The target was a bacterial stress-response A/B barrel domain-containing protein.

Target sequence: MARVKHIALVQFKADTTPDQIDQVFSTLLDLSESIPGVEDFISGANNSPEGLAGGHTHAFVMTLTDAAARDAYLTHPEHQAFVQNYLPLIEKVTVVDFEL

Starting nanobody, numbered sequentially along the chain: EVQLVESGGGLVEAGGSLRLSCVASGLVFDLQSAAWFRQVPGQEREFVSHIVYLFGITYYADSVKGRFTISRDNAKNAMYLQMNELKPDDTAVYYCAASDKIPPEDNEEWGYGFWGQGTQVTVSS

Computed backbone of the complex, before any changes:
């Protein structure tokens, strides 16, 4: 079964602090280690000079073992609790998934 | 240029059910959330329910919790409100609304930039 890259571009609200952003990605890293089927997680602040970010301030990339693992991650209770807890900090999210 | 079209309203006896639909068209790619509001003539528009597209997170006004269910069909760009155990107090014009941003949790109508024309729901005793 093909591995899946799960890619998210995030725009945090303008008043979101650096400490809050660190909490978001630290919690996501913890989830990536506790939820079965997540093989890798990386994140970072946008530093592209091209002006093509569409307002997105940060990104993360997660690798899942297959499409079923990606689907299970998306519906996992810990992931849903994370989203609900940090939703107030987020202006928008754009997501692209693809298989390897 | 997002257009929202509601349907499914009508007359129903108390205790009955209706399913409202809201179909979005136009530049729908940037939508992040959608909601139902309702309004009785002469009163302020009242929040009913919303769904945040990020993982389908839902919230309901206390007055409808347990009776109404909001849902979304991503493939059809459609949102639904299943209304069960309808009461005369549910009589109102129901409006579909949408936003290209994740709205604040306070569920204020100013957080929604796109609106449908409304569909009448009338619940008789």
């Amino acid at each position: 079964m093909a591995r899946v890259k799960h890619i998210a571009l995030v725009q945090f609200k303008a008043d979101t602090t650096p400490d809050q952003i660190d909490q978001v990605f630290s919690t996501l890293l913890d989830l990536s280690e506790s939820i079965p089927g997540v093989e890798d997680f990386i994140s970072g602040a946008n530093n592209s000079p091209e002006g093509l970010a569409g307002g997105h301030t940060h990104a993360f990339v997660m690798t899942l073992t297959d499409a079923a693992a990606r689907d299970a991650y998306l519906t996992h209770p810990e992931h849903q609790a994370f989203v609900q807890n940090y939703l107030p900090l987020i202006e928008k999210v754009t997501v692209v998934d693809f298989e390897l | 240029e997002v257009q929202l079209v509601e349907s499914g309203g009508g007359l129903v006896e108390a205790g009955g059910s209706l399913r409202l639909s809201c179909v979005a068209s136009g530049l729908v790619f940037d939508l992040q959330s959608a909601a139902w509001f309702r309004q009785v003539p002469g009163q302020e528009r009242e929040f009913v329910s919303h769904i945040v597209y990020l993982f389908g997170i839902t919230y309901y006004a206390d007055s409808v919790k347990g009776r109404f269910t909001i849902s979304r069909d991503n493939a059809k760009n459609a949102m639904y409100l299943q209304m069960n155990e309808l009461k005369p107090d549910d009589t109102a014009v129901y409006y579909c609304a949408a936003s290209d941003k994740i709205p604040p949790e306070d569920n204020e109508e100013w957080g929604y930039g796109f609106w449908g024309q409304g569909t009448q729901v009338t619940v008789s005793s």

The structures and binding effects here were all computed, and none was measured experimentally.

The first candidate carried Ile102Leu in the binder's CDR3. Ile102 lay against target Leu87 and Ile90, and its backbone hydrogen-bonded to Lys13 and to the backbone of Glu91. Predicted affinity for Ile102Leu was compromised relative to the starting template. No reliable binding pose emerged, but moving the side-chain branch outward by one carbon may have spoiled a close fit.

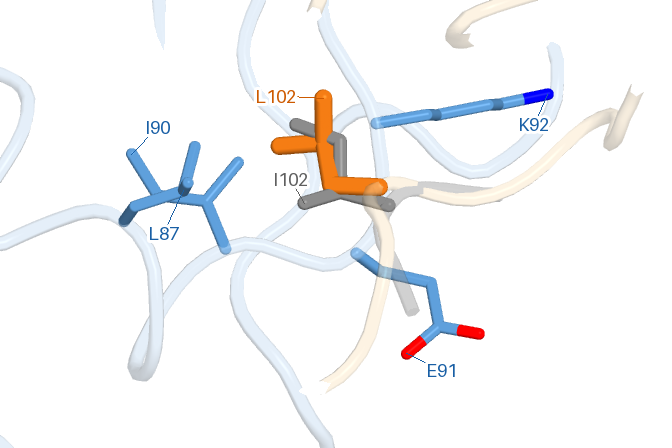
Binder Ile102Leu, with the old side chain gray, the new one orange, and target Leu87, Ile90, Glu91 and Lys92 blue. Each close-up shows one of several predicted models, with close polar atoms joined by dashes; the text goes by what most predictions agree on, which may be fewer bonds.

Lys101Thr changed the neighboring CDR3 residue, which rested against target Glu91. Here's what it did to this binder: it raised predicted affinity, and the candidate became the template. Threonine kept the Glu91 contact, while binder Ile102 lost its contact with target Ile90. The contacts did not explain the gain, though a β-branched residue might have steadied the loop.

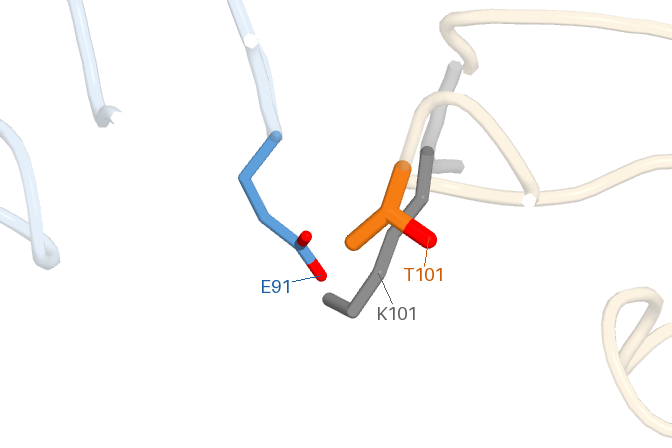
Binder Lys101Thr beside target Glu91.

The next candidate combined Gln32Phe, Ile57Leu and Pro104Glu. In CDR1, Gln32 touched target Lys92 and hydrogen-bonded to the Val93 backbone. Ile57 in CDR2 covered target Val83, Gln84 and Leu87, while Pro104 in CDR3 had no consistent partner. Modelled affinity stood far below that of the template. The complex was too uncertain to interpret, and although losing the glutamine's hydrogen bond was a plausible cost, any of the three mutations could have contributed.

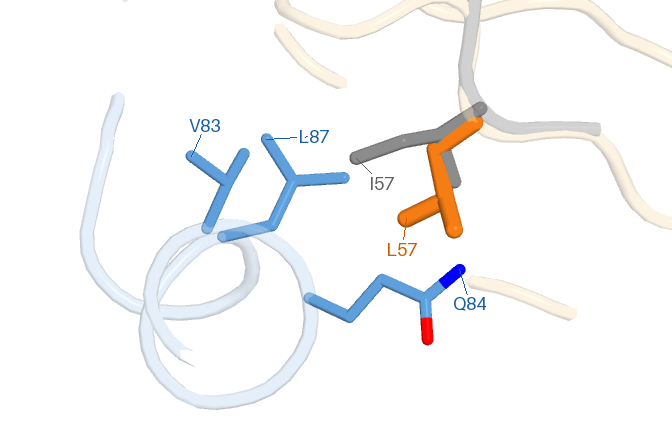
Binder Ile57Leu overlaid on the template's pose, with target Val83, Gln84 and Leu87.

Ile102Leu was then tried on the Thr101 template, where the isoleucine touched target Leu87 and Glu91 and retained both backbone hydrogen bonds. It made predicted binding much weaker. The nanobody could not be placed with confidence. Since leucine matches isoleucine in size and is similarly hydrophobic, shape or backbone preference was the likely issue.

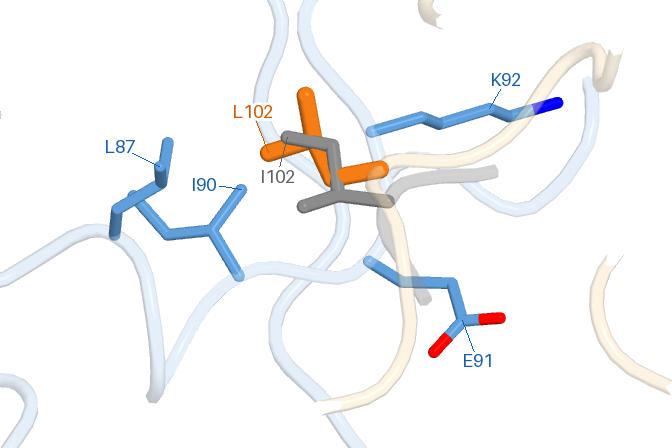
Binder Ile102Leu among target Leu87, Ile90, Glu91 and Lys92.

Asp100Gln replaced a CDR3 residue that only grazed target Lys92. In the modelled complex this was an affinity-neutral change, so the template kept its aspartate. Glutamine brushed Lys92 just as lightly, which suggested that the negative charge had gained little from the nearby lysine.

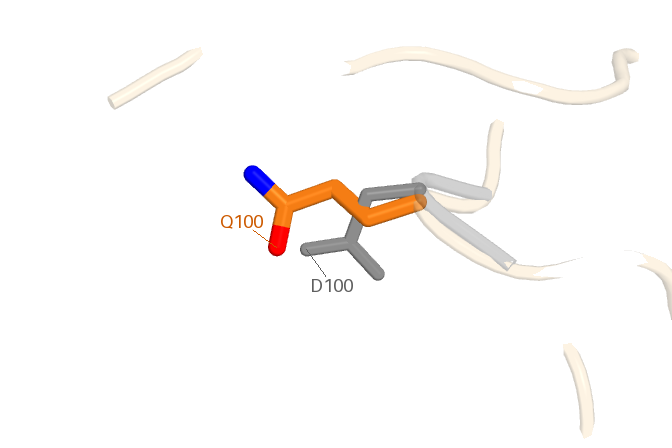
Binder Asp100Gln, with no target residue near enough to draw.

Gln32Tyr altered the binder residue that leaned on target Lys92 and bonded to the Val93 backbone. In silico, it lowered affinity sharply. The new contacts could not be established, but a rigid aromatic ring probably could not put its hydroxyl where the glutamine amide had met the target strand.

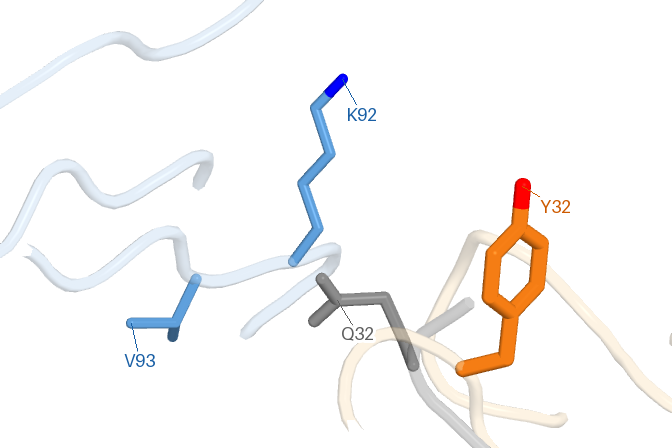
Binder Gln32Tyr superimposed on the template's pose, with target Lys92 and Val93.

Gln32Leu put a branched hydrocarbon in place of the same glutamine, next to target Lys92 and Val93. Computed affinity was severely compromised, and no dependable pose was found. Leucine's side chain cannot form hydrogen bonds, so it presumably gave up the link to the target backbone.

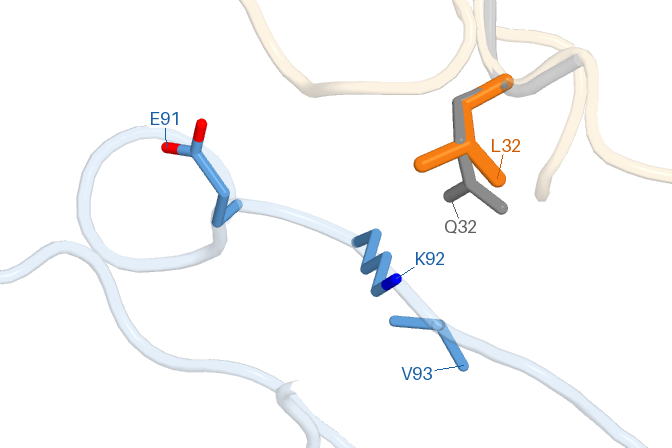
Binder Gln32Leu laid onto the template's pose, with target Glu91, Lys92 and Val93.

Gln32Met exchanged that partner of target Lys92 and Val93 for a flexible side chain of similar length. Its predicted effect on this binder was to lower affinity, though less than tyrosine or leucine had. The pose was again uncertain. Methionine may have mimicked glutamine's shape better while still lacking its amide.

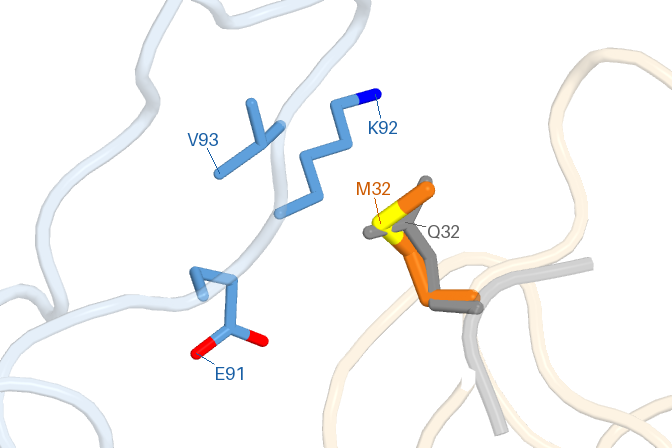
Binder Gln32Met near target Glu91, Lys92 and Val93.

Phe55Gln, Thr101Pro and Pro103Met came together. Phe55 in CDR2 nestled against target Leu74, His79 and Val83. In CDR3, Thr101 touched target Glu91 and Pro103 made no lasting contact. Expected affinity fell far below the template's, with no trustworthy complex to inspect. Adding one proline and removing another on either side of binder Ile102 could have reshaped the loop, but the three effects could not be separated.

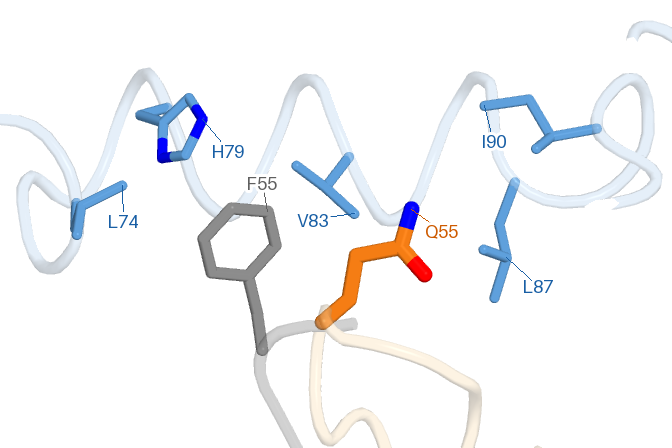
Binder Phe55Gln overlaid on the template's pose, with target Leu74, His79, Val83, Leu87 and Ile90.

Another candidate joined Leu54Asn, Phe55Trp and Ile102Leu. Leu54 in CDR2 contacted target Val83 and Val93; binder Phe55 met Leu74, His79 and Val83; and binder Ile102 engaged Lys13, Leu87 and Glu91. Together the mutations made modelled binding much weaker and left the pose unresolved. Ile102Leu had been costly alone, and a polar asparagine facing two valines may have added to the penalty.

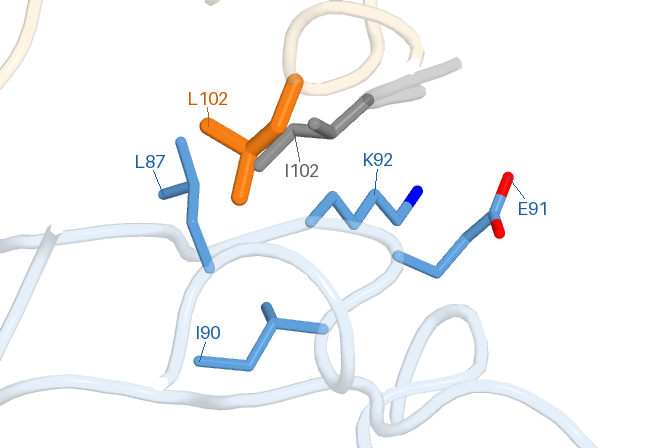
Binder Ile102Leu with target Leu87, Ile90, Glu91 and Lys92.

Ile102Arg introduced a positive charge where isoleucine touched target Leu87 and made backbone bonds to Lys13 and Glu91. For the computed complex, this was a strongly affinity-reducing change. No convincing pose showed arginine pairing with Glu91. Its long, charged side chain was probably a poor match for Leu87, and Lys13 might have repelled it.

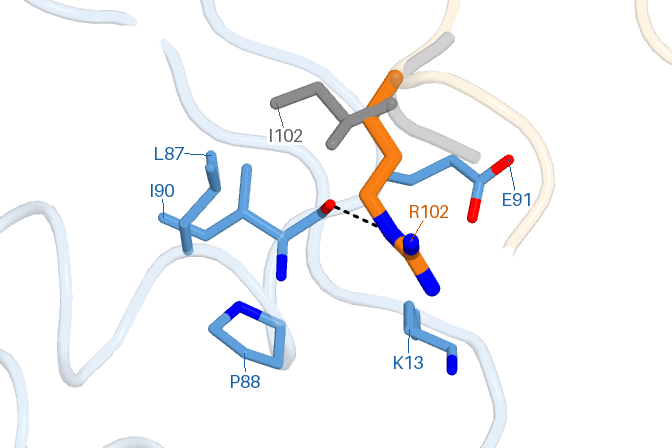
Binder Ile102Arg amid target Lys13, Leu87, Pro88, Ile90 and Glu91.

Phe55Gly removed the CDR2 ring that sat against target Leu74, His79 and Val83. In silico, it raised affinity greatly, and this candidate became the template. The ring's contacts disappeared, and the Gly55 backbone hydrogen-bonded to target Gln80. Binder Leu54 also gained a contact with target Leu87, and binder Ile102 recovered target Ile90. Glycine's small size and backbone freedom likely let the loops settle better against the helix, so even a ring with several partners may have been in the way.

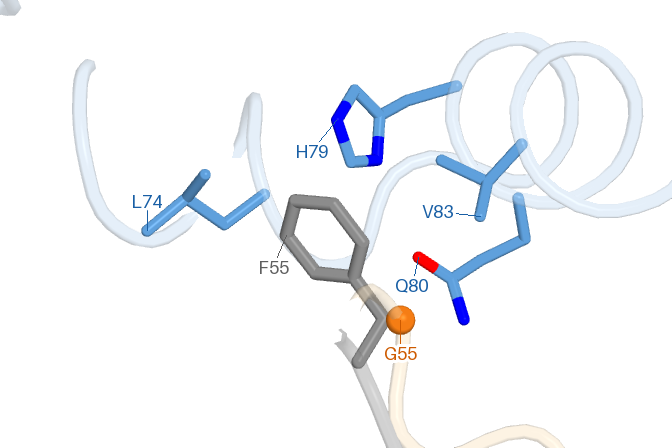
Binder Phe55Gly beside target Leu74, His79, Gln80 and Val83.

Leu54Pro, Ile57Glu and Ile102Asp were applied together. Binder Leu54 and Ile57 shared target Val83 and Leu87, with Ile57 also reaching Gln84. Binder Ile102 touched target Leu87, Ile90 and Glu91 alongside its backbone bonds. Predicted affinity stood far below that of the template, and no clear binding mode remained. Two carboxylates around a hydrophobic patch would be expensive to strip of water, and proline could also have distorted CDR2.

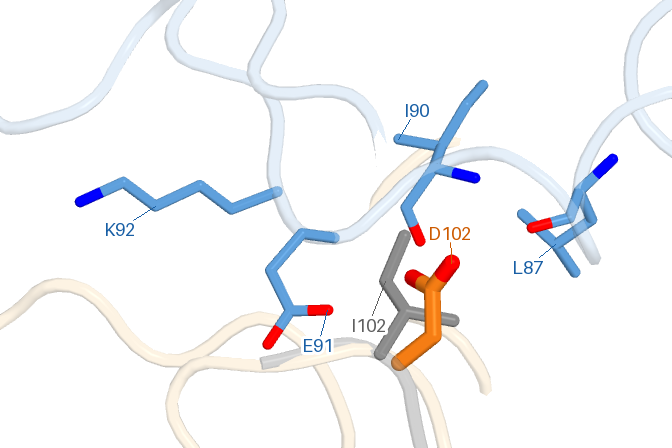
Binder Ile102Asp superimposed on the template's pose, with target Leu87, Ile90, Glu91 and Lys92.

Ala34Met enlarged a CDR1 residue that had no persistent contact with the target. What it did to this binder was lower computed affinity steeply. With the pose uncertain, contacts offered no explanation. One possibility was that methionine crowded the nanobody's own structure and displaced its binding loops.

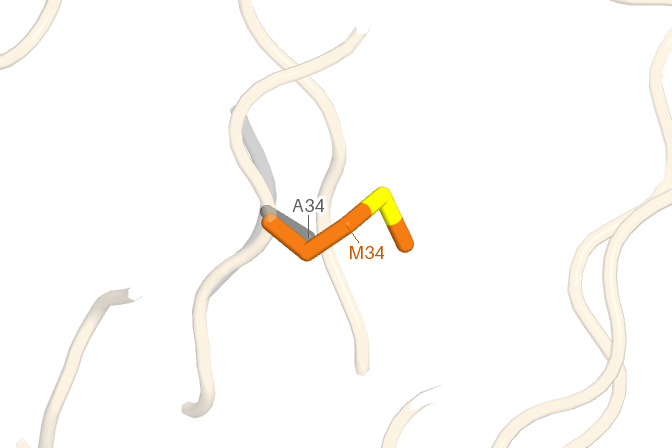
Binder Ala34Met laid onto the template's pose, with no target residue close enough to show.

Phe29Asp changed another CDR1 residue without a regular target partner. It made predicted binding essentially no different, and the template kept Phe29. Aspartate did not engage the target either, which probably explained why such a drastic chemical swap mattered so little.

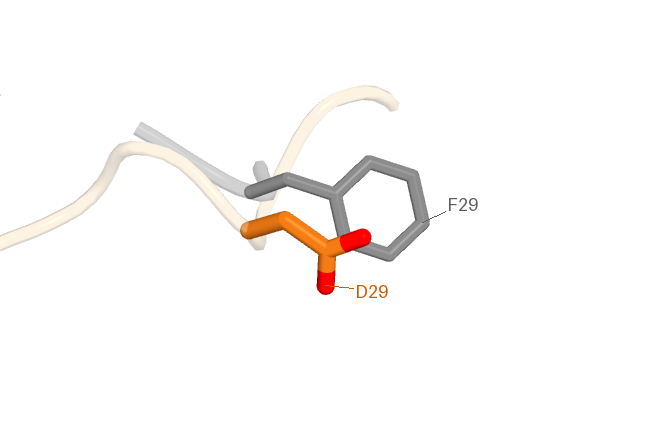
Binder Phe29Asp, with no target residue within drawing range.

Leu54Arg replaced the CDR2 leucine lying against target Val83 and Leu87. It made expected binding far weaker. The resulting contacts could not be assigned, but arginine would likely have pushed a bulky, charged group into a largely nonpolar part of the interface.

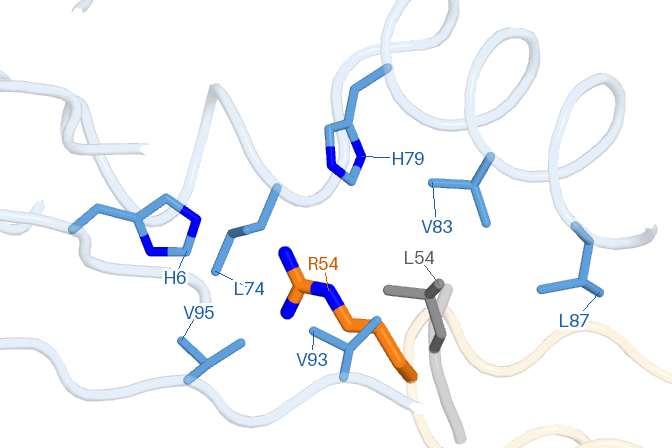
Binder Leu54Arg overlaid on the template's pose, with target residues including His79, Val83, Leu87 and Val93.

Leu54Ile, Gly55Lys and Ile102Leu formed the next candidate. Binder Leu54 touched target Val83 and Leu87, Gly55 bonded to target Gln80, and Ile102 engaged target Lys13, Leu87, Ile90 and Glu91. In the modelled complex the combination was strongly affinity-reducing, and it yielded no credible pose. Ile102Leu might have accounted for that alone, although lysine also restored bulk where removing it had helped.

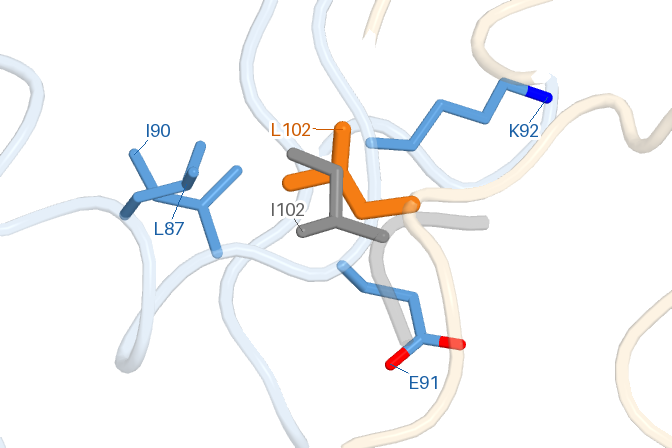
Binder Ile102Leu next to target Leu87, Ile90, Glu91 and Lys92.

Thr101Arg, Trp110Glu and Tyr112Phe all fell in CDR3. Thr101 rested on target Glu91, while the other two had no stable target contact. In silico, the trio raised affinity, and all three entered the template. Arg101 touched target Glu91 and Lys92 and formed a salt bridge with Glu91, which may have outweighed the like charge of Lys92 nearby. The original lysine had shown no such bridge, so geometry perhaps mattered more than charge alone. Arginine was never tested by itself, however, so the gain belonged to the set.

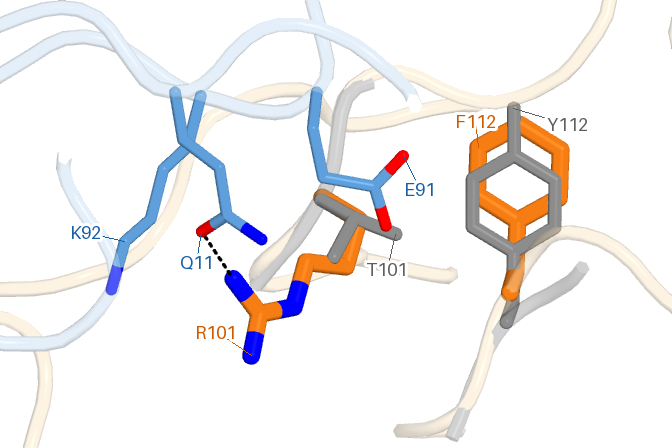
Binder Thr101Arg and Tyr112Phe with target Gln11, Glu91 and Lys92.

Ala34Met was tried on this template too, where the alanine still lacked a consistent target contact. Predicted affinity was heavily compromised, and the binder's placement was unreliable. The contacts again gave no reason, but a similar loss in two backgrounds supported the idea that the nanobody had little room there.

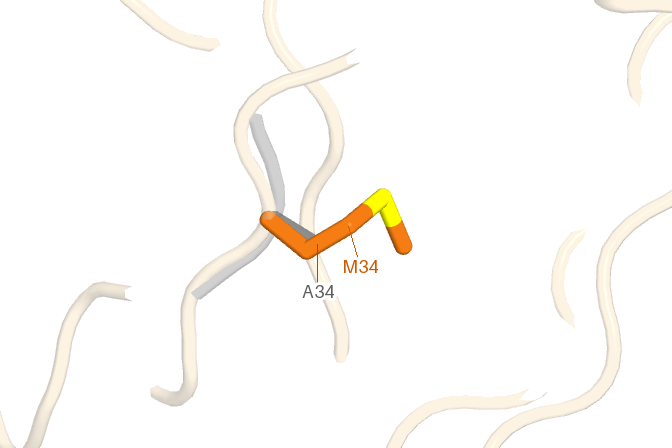
Binder Ala34Met superimposed on the template's pose, with no target residue near enough to include.

The best design overall carried Phe55Gly, Lys101Arg (by way of threonine), Trp110Glu and Tyr112Phe. It had a confidently modelled interface and was predicted to bind far better than the starting nanobody.

Final sequence: EVQLVESGGGLVEAGGSLRLSCVASGLVFDLQSAAWFRQVPGQEREFVSHIVYLGGITYYADSVKGRFTISRDNAKNAMYLQMNELKPDDTAVYYCAASDRIPPEDNEEEGFGFWGQGTQVTVSS

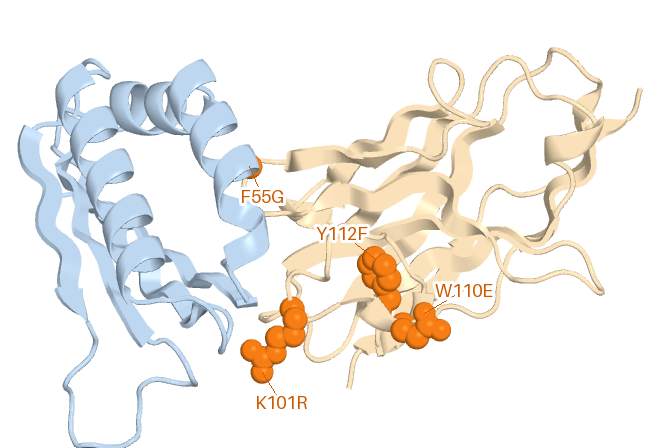
The whole final complex, with the target pale blue, the binder pale orange, and side chains that differ from the start as orange spheres.

Against this target, the predictions favored aliphatic side chains on the helix bearing Val83 and Leu87, supplied by binder Val52, Leu54, Ile57 and Ile102. Position 102 appeared to need isoleucine specifically, with its backbone bonded to target Lys13 and Glu91, since even leucine fared poorly. The evidence for the others was thinner: Leu54 was changed alone only to arginine, Ile57 only in combinations, and Val52 never.

Around that patch, the predictions favored well-placed polar contacts. Binder position 32 did best as glutamine, reaching the backbone of target Val93, and position 55 as glycine, bonding through its own backbone to target Gln80. At binder position 101, threonine beat lysine, and an arginine paired with target Glu91 was part of the best combination.

The mutations tried at binder positions 29 and 100 made little difference. The things to avoid, by these predictions, were aromatic or nonpolar replacements for Gln32, methionine at 34, a bulky side chain at 55, and charged residues facing the hydrophobic patch, particularly at 54 and 102.